# Designing a minibinder against RecX

The target is the regulatory protein RecX from *Salinispira pacifica*, possibly just one domain of it.

Target sequence: MARELSQRAKQGSAKDVDRIMEHLHTDHSLAEIKAADFALDFIRSEEGTDCIRRYLFSGTGMQRNYSANYFRRRGMRSLLLQAWEQGAIDEIQAFCR

Starting binder sequence: NKKKVTYTELRERISKAMDKAMEYVSKRYGIKNPKVLERLRELLINAVYQKVMDRLSPEEVTVDLEEIEKLIEEAIPEAIEEILS

Backbone model:
């Protein structure tokens, strides 16, 4: 699962992001969720990054959490501050190292 | 004791552990306002969740429940330190 999702993520389309985000669901196992988060780190395209940004503001709670993790790893502090100010994410999601 | 643990089950286990931890936090830091305590509880639950997930392998299909409980117990004091100091 993780390896297959990661290979698709290297293409970086919005569809690839959408498929990864479908795995971020409260009824899914921790292993499945972890694999999706790992796969997100392979998204590097402008299209894919823009898609993750949309999930940061408009996704489910879990999708917003893992979108925040993606941008925090990349040091996108201005974007995370904006999401926090709008109530999309909490202080830990926005500012945790 | 390996099984497929879900997000919901992990959150329930963290929440249960947090009940006792919040008594400690309230007494140790002198926090009595119920609204403040509720917000801290939510932040701490989320912080513990992140620490547990950071230590799990993405290649494993199942997780040992005893290991999950150990990770929760280790993460609680770390989360308290991070948020309250």
């Amino acid at each position: 699962m993780a390896r297959e999702l990661s290979q698709r993520a290297k293409q970086g389309s919005a569809k690839d992001v959408d498929r990864i985000m479908e795995h971020l669901h409260t009824d899914h196992s921790l292993a499945e969720i972890k694999a999706a988060d790992f796969a997100l780190d392979f998204i590097r395209s402008e299209e894919g990054t823009d898609c993750i940004r949309r999930y940061l503001f408009s996704g489910t709670g879990m999708q917003r959490n893992y979108s925040a993790n993606y941008f925090r790893r990349r040091g996108m502090r201005s974007l995370l501050l904006q999401a926090w100010e709008q109530g999309a994410i909490d202080e830990i999601q926005a500012f945790c190292r | 004791n390996k099984k497929k643990v879900t997000y919901t089950e992990l959150r329930e286990r963290i929440s249960k552990a947090m009940d006792k931890a919040m008594e400690y936090v309230s007494k140790r830091y002198g926090i009595k306002n119920p609204k403040v305590l509720e917000r801290l509880r939510e932040l701490l639950i989320n912080a513990v969740y992140q620490k547990v997930m950071d230590r799990l392998s993405p290649e494993e299909v199942t997780v040992d429940l005893e290991e999950i409980e150990k990770l929760i117990e280790e993460a609680i004091p770390e989360a308290i330190e991070e948020i309250l100091s």

All structures and binding outcomes here come from a model's predictions, and none has been measured in the lab.

## Round 1: glutamate 60 to asparagine

The binder's Glu60 sits in a loop and only grazes the target's Ala31. With asparagine there, the design ranks level with the starting baseline, which stays in place. Asn60 makes the same faint contact, so the negative charge probably contributes little.

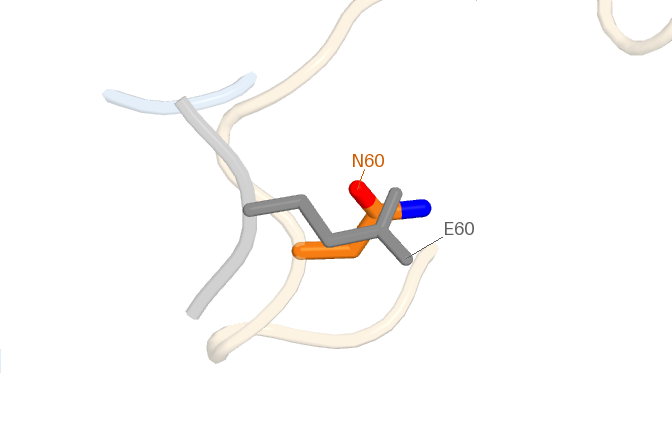
Glutamate 60 to asparagine, with no target residue near enough to draw; in the close-ups, old side chains are gray, new ones orange and target residues blue. Each close-up shows one of several predicted models, with close polar atoms joined by dashes; the description keeps to bonds found in a majority of the models.

## Round 2: leucine 56 to glycine

Leu56, in a binder loop, rests against the target's Leu30 and forms a backbone hydrogen bond with its Lys34. The glycine variant is far less likely to bind, by the model, and is dropped.

The model can no longer place the binder with confidence, so there are no reliable new contacts to inspect. Glycine removes a hydrophobic side chain and makes the backbone more flexible, which plausibly costs both the grip on Leu30 and the loop's shape.

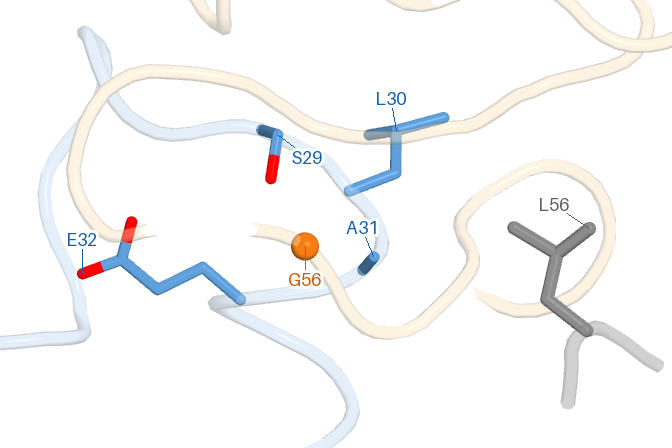
Leucine 56 to glycine, laid onto the earlier design's pose, with target Ser29, Leu30, Ala31 and Glu32.

## Round 3: valine 61 to threonine

The binder's Val61 is another loop residue that brushes the target's Ala31. Predicted affinity is essentially unchanged with threonine, and the baseline stands. Thr61 has a similar branched shape and the same light contact, perhaps too light for its added polarity to matter.

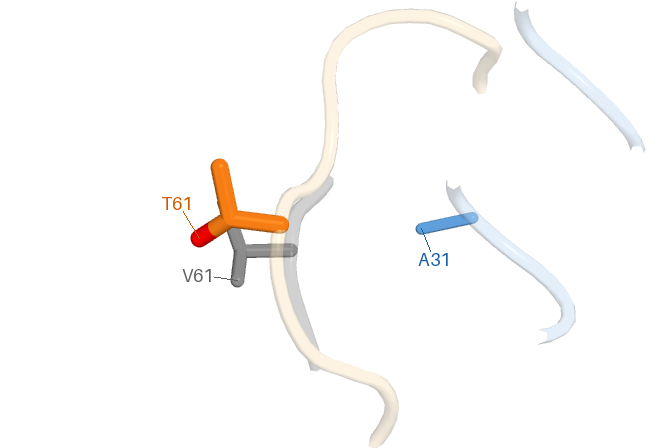
Valine 61 to threonine, beside target Ala31.

## Round 4: asparagine 1 to serine

Asn1, at the binder's tip, has no lasting contact with RecX. Serine leaves the ranking where it was and is not kept. It also stays clear of the target, which likely explains the indifference.

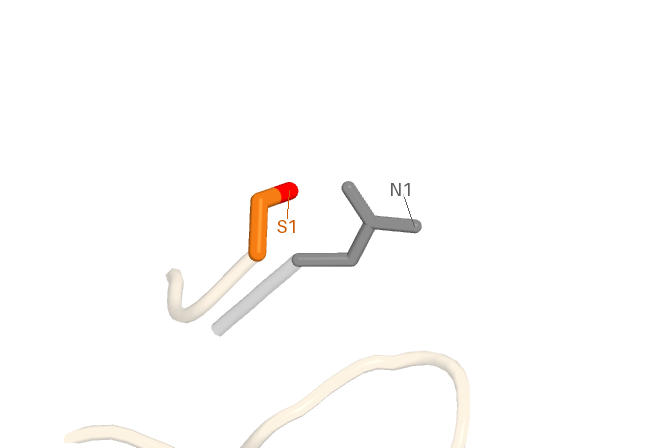
Asparagine 1 to serine, with no target residue close enough to show.

## Round 5: glutamate 82 to aspartate

Glu82, on the binder's third helix, lies against the target's Cys96. By the model, the aspartate version is about as likely to bind, so the baseline remains. The shorter side chain loses its contact with Cys96, suggesting that this contact is dispensable.

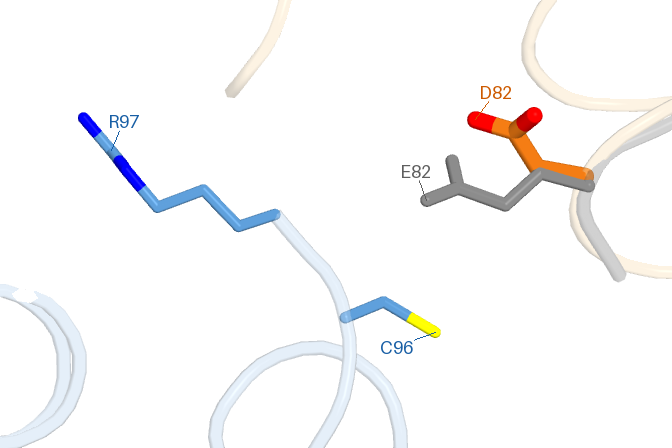
Glutamate 82 to aspartate, with target Cys96 and Arg97.

## Round 6: isoleucine 68 to alanine

Also on the third helix, the binder's Ile68 just reaches the target's Leu30. Alanine ranks alongside the baseline without replacing it. Ala68 makes no consistent contact, so isoleucine's glancing touch apparently adds little.

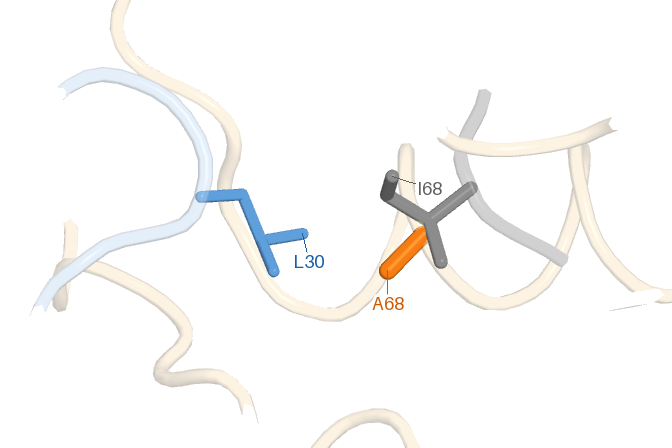
Isoleucine 68 to alanine, near target Leu30.

## Round 7: alanine 47 to tyrosine

Ala47, on the binder's second helix, nestles against the target's Ile92. Tyrosine brings no real change in predicted affinity and is set aside.

The ring contacts both Ile92 and Cys96 on the target, while the binder's Leu43 loses touch with the target's Asp90. The gain and the loss may cancel.

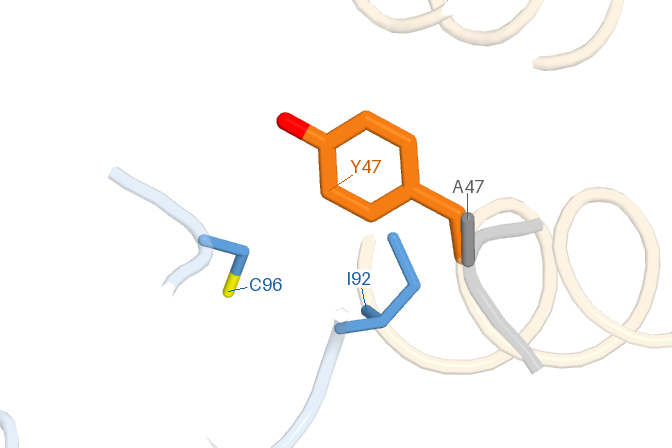
Alanine 47 to tyrosine, with target Ile92 and Cys96.

## Round 8: glutamate 82 to lysine

This substitution reverses the charge of the binder's Glu82, which leans on the target's Cys96. The ranking holds steady, and glutamate stays. Lys82 still reaches Cys96, probably through its long carbon chain. Taken with the aspartate result, this suggests that neither charge nor length matters much here.

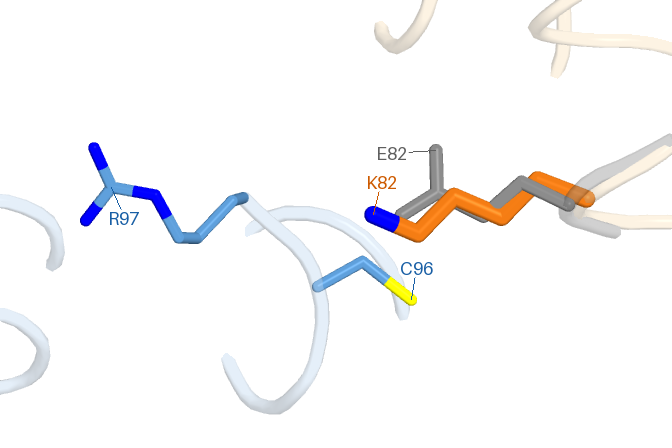
Glutamate 82 to lysine, with target Cys96 and Arg97.

## Round 9: isoleucine 83 to tyrosine

The binder's Ile83, on the third helix, makes a hydrophobic contact with the target's Ile92. The model finds the tyrosine variant neither more nor less likely to bind, leaving the baseline as it is. Tyr83 meets the same residue, so either side chain seems to supply enough nonpolar surface.

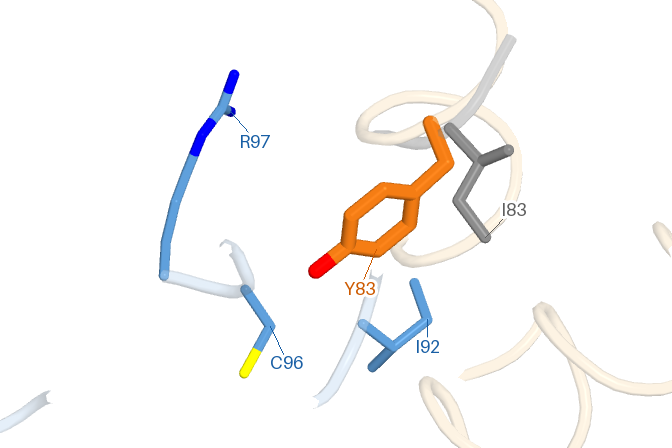
Isoleucine 83 to tyrosine, with target Ile92, Cys96 and Arg97.

## Round 10: aspartate 54 to lysine

Asp54, on the binder's second helix, has only a marginal contact with the target's Lys34. Predicted affinity stays about the same with lysine, which is not carried forward.

The new residue forms a backbone hydrogen bond with Lys34. Elsewhere, the binder's Leu43 picks up the target's Glu91, while its Pro58 loses the target's Phe38. These shifts may simply offset one another.

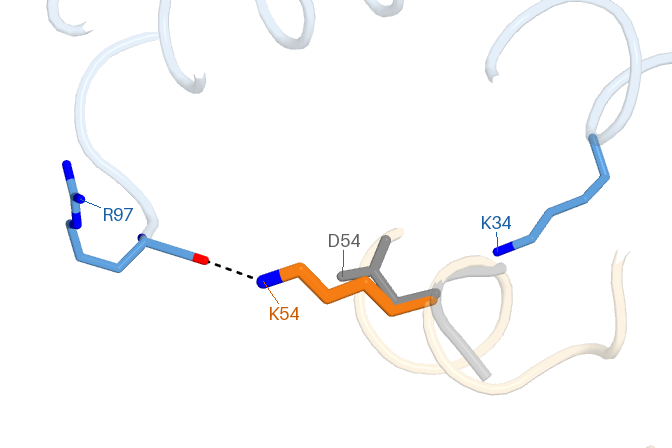
Aspartate 54 to lysine, with target Lys34 and Arg97.

## Round 11: glutamate 60 to phenylalanine

Here an aromatic ring replaces the binder's Glu60, which skims the target's Ala31. The design ranks on a par with the baseline, and the substitution is left behind.

Phe60 spreads across the target's Leu30, Ala31 and Lys34. The contacts do not explain why this broader coverage brings no gain.

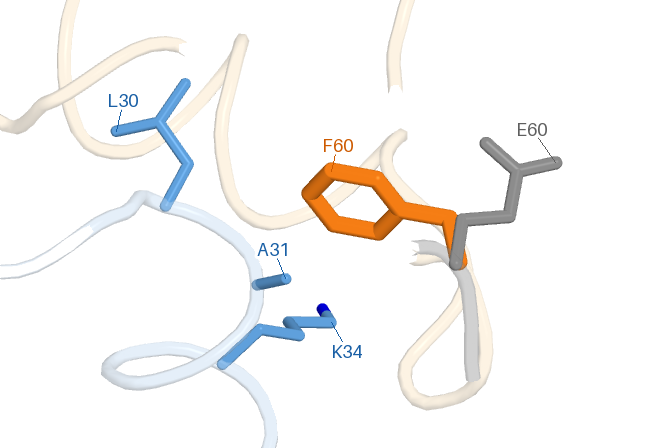
Glutamate 60 to phenylalanine, with target Leu30, Ala31 and Lys34.

## Round 12: glutamine 50 to asparagine

From the binder's second helix, Gln50 hydrogen-bonds to the target's Asn65 and Asn69. The asparagine variant ranks higher and becomes the new baseline.

Asn50 keeps the bond to Asn65 but not the one to Asn69. The binder's Asp54 now forms a salt bridge with the target's Arg73, though it also comes near the negatively charged Asp37. Farther off, the binder's Thr8 loses its hydrogen bond to the backbone of the target's Thr26. One possible reading is that the shorter amide lets the helix settle differently, and the salt bridge outweighs the costs.

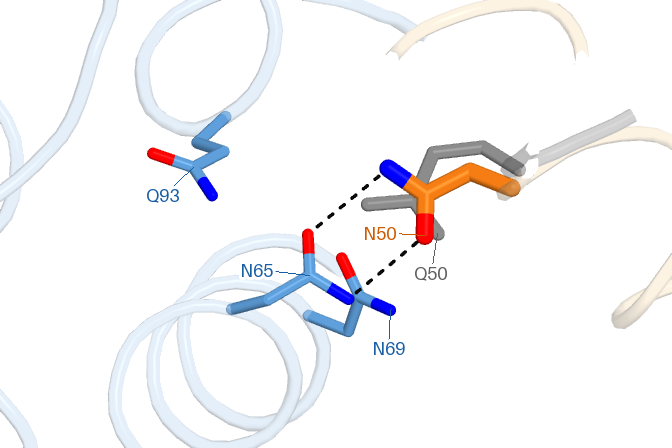
Glutamine 50 to asparagine, with target Asn65, Asn69 and Gln93.

## Round 13: lysine 3 to glycine

Lys3 lies in the binder's opening loop, with no persistent hold on RecX. Compared with the Asn50 baseline, glycine makes no appreciable difference to predicted affinity and is not adopted. Gly3 is equally detached, so the lysine probably does little at the interface.

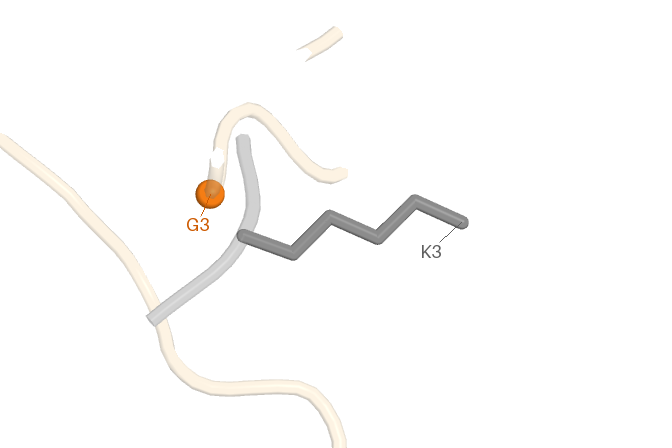
Lysine 3 to glycine, with no target residue near enough to appear.

## Round 14: valine 63 to glutamate

The binder's Val63, in a loop, lightly touches the target's Leu30. With glutamate, the design is about as likely to bind, by the model, and valine is retained.

Glu63 grazes the target's Ala31 instead. The binder's Thr6 and Val61 gain contacts with the target's His28 and Leu30, respectively, and its Thr8 regains the bond to Thr26. Meanwhile, the binder's Asp54 loses a backbone hydrogen bond with the target's Lys34. This looks like a reshuffle with no net benefit.

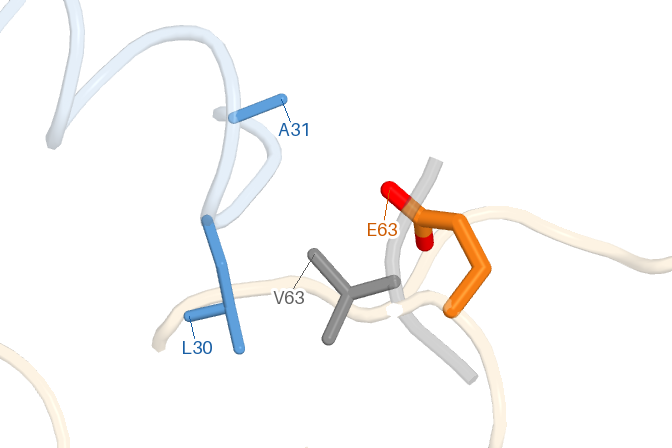
Valine 63 to glutamate, with target Leu30 and Ala31.

## Round 15: threonine 8 to lysine

In the current baseline, Thr8 on the binder's first helix makes only slight contact with the target's Thr26. Predicted affinity is higher with lysine, and this substitution joins Asn50 in the baseline.

Lys8 lies along Thr26 and forms a salt bridge with the target's Asp27. Lysine likely suits this loop because its carbon chain provides packing while its positive tip reaches a carboxylate.

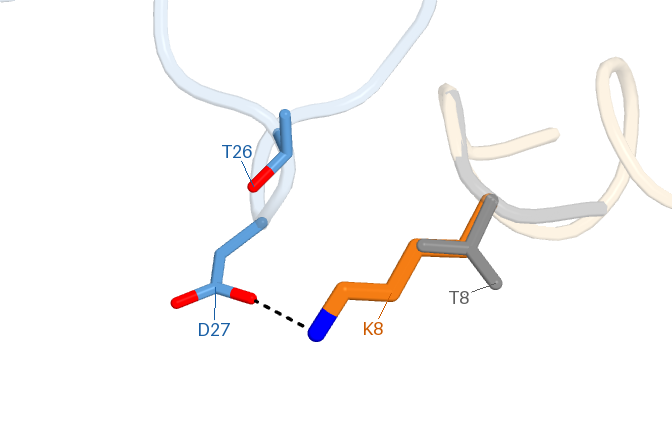
Threonine 8 to lysine, with target Thr26 and Asp27.

## Round 16: lysine 3 to glycine

The binder's Lys3, still without a stable partner on RecX, is now replaced in the design carrying Lys8 and Asn50. The variant ranks level with that baseline, so Lys3 stays.

Gly3 remains away from the target. The binder's Asn50 gains a hydrogen bond with the target's Asn69, and its Ile68 settles against the target's Leu30, but neither appears to matter much.

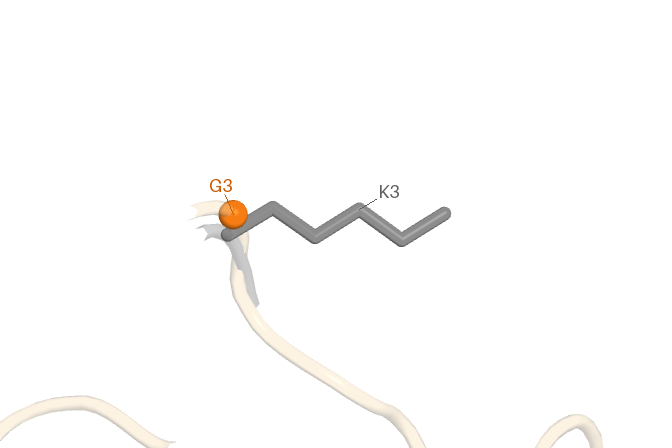
Lysine 3 to glycine, with no target residue within drawing range.

## The resulting design

The best design combines glutamine 50 to asparagine with threonine 8 to lysine. It ranks far higher than the starting binder, and the model is confident in its interface.

Final binder sequence: NKKKVTYKELRERISKAMDKAMEYVSKRYGIKNPKVLERLRELLINAVYNKVMDRLSPEEVTVDLEEIEKLIEEAIPEAIEEILS

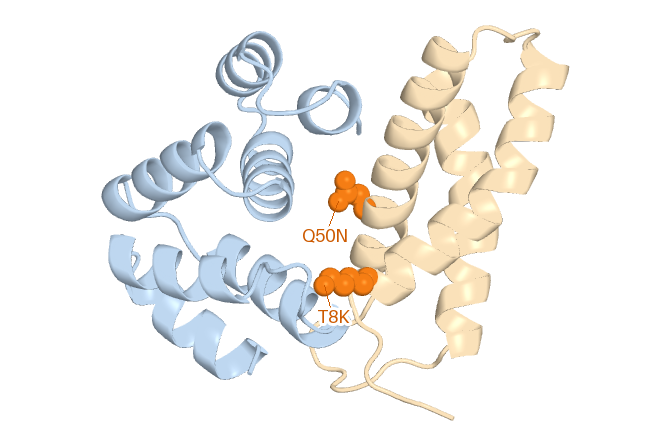
The whole final complex, with the target pale blue, the binder pale orange and side chains that differ from the start as orange spheres.

## What RecX wants from a binder

The predictions favor hydrophobic side chains around the target's Leu30, supplied by the binder's Val5, Leu10, Met53 and Leu56. Of these, only Leu56 is tested, and glycine there is the clearest thing to avoid. The binder's Val5 and Tyr7 also pair backbone to backbone with the target's Leu30 and His28. A second nonpolar patch, at the target's Ile92, meets the binder's Leu43, Ala47 and Ile83, with room for tyrosine at 47 or 83.

Among polar contacts, the predictions favor a long, positive side chain at binder position 8, facing the target's Asp27, and a short amide at 50, facing its Asn65. The binder's Asp54 ends up bridging the target's Arg73 and Arg97, although lysine is tolerated there before Asn50 arrives. Other modelled pairs go untested: the binder's Arg39, Asn46 and Tyr49 with the target's Glu91, Asp90 and Tyr66, respectively.

Binder positions 1, 3, 60, 61, 63, 68 and 82 are indifferent to the substitutions tried. Extra bulk alone earns no predicted gain at 47, 60 or 83. The model favors keeping Leu56 and matching the length and charge of polar side chains to their partners.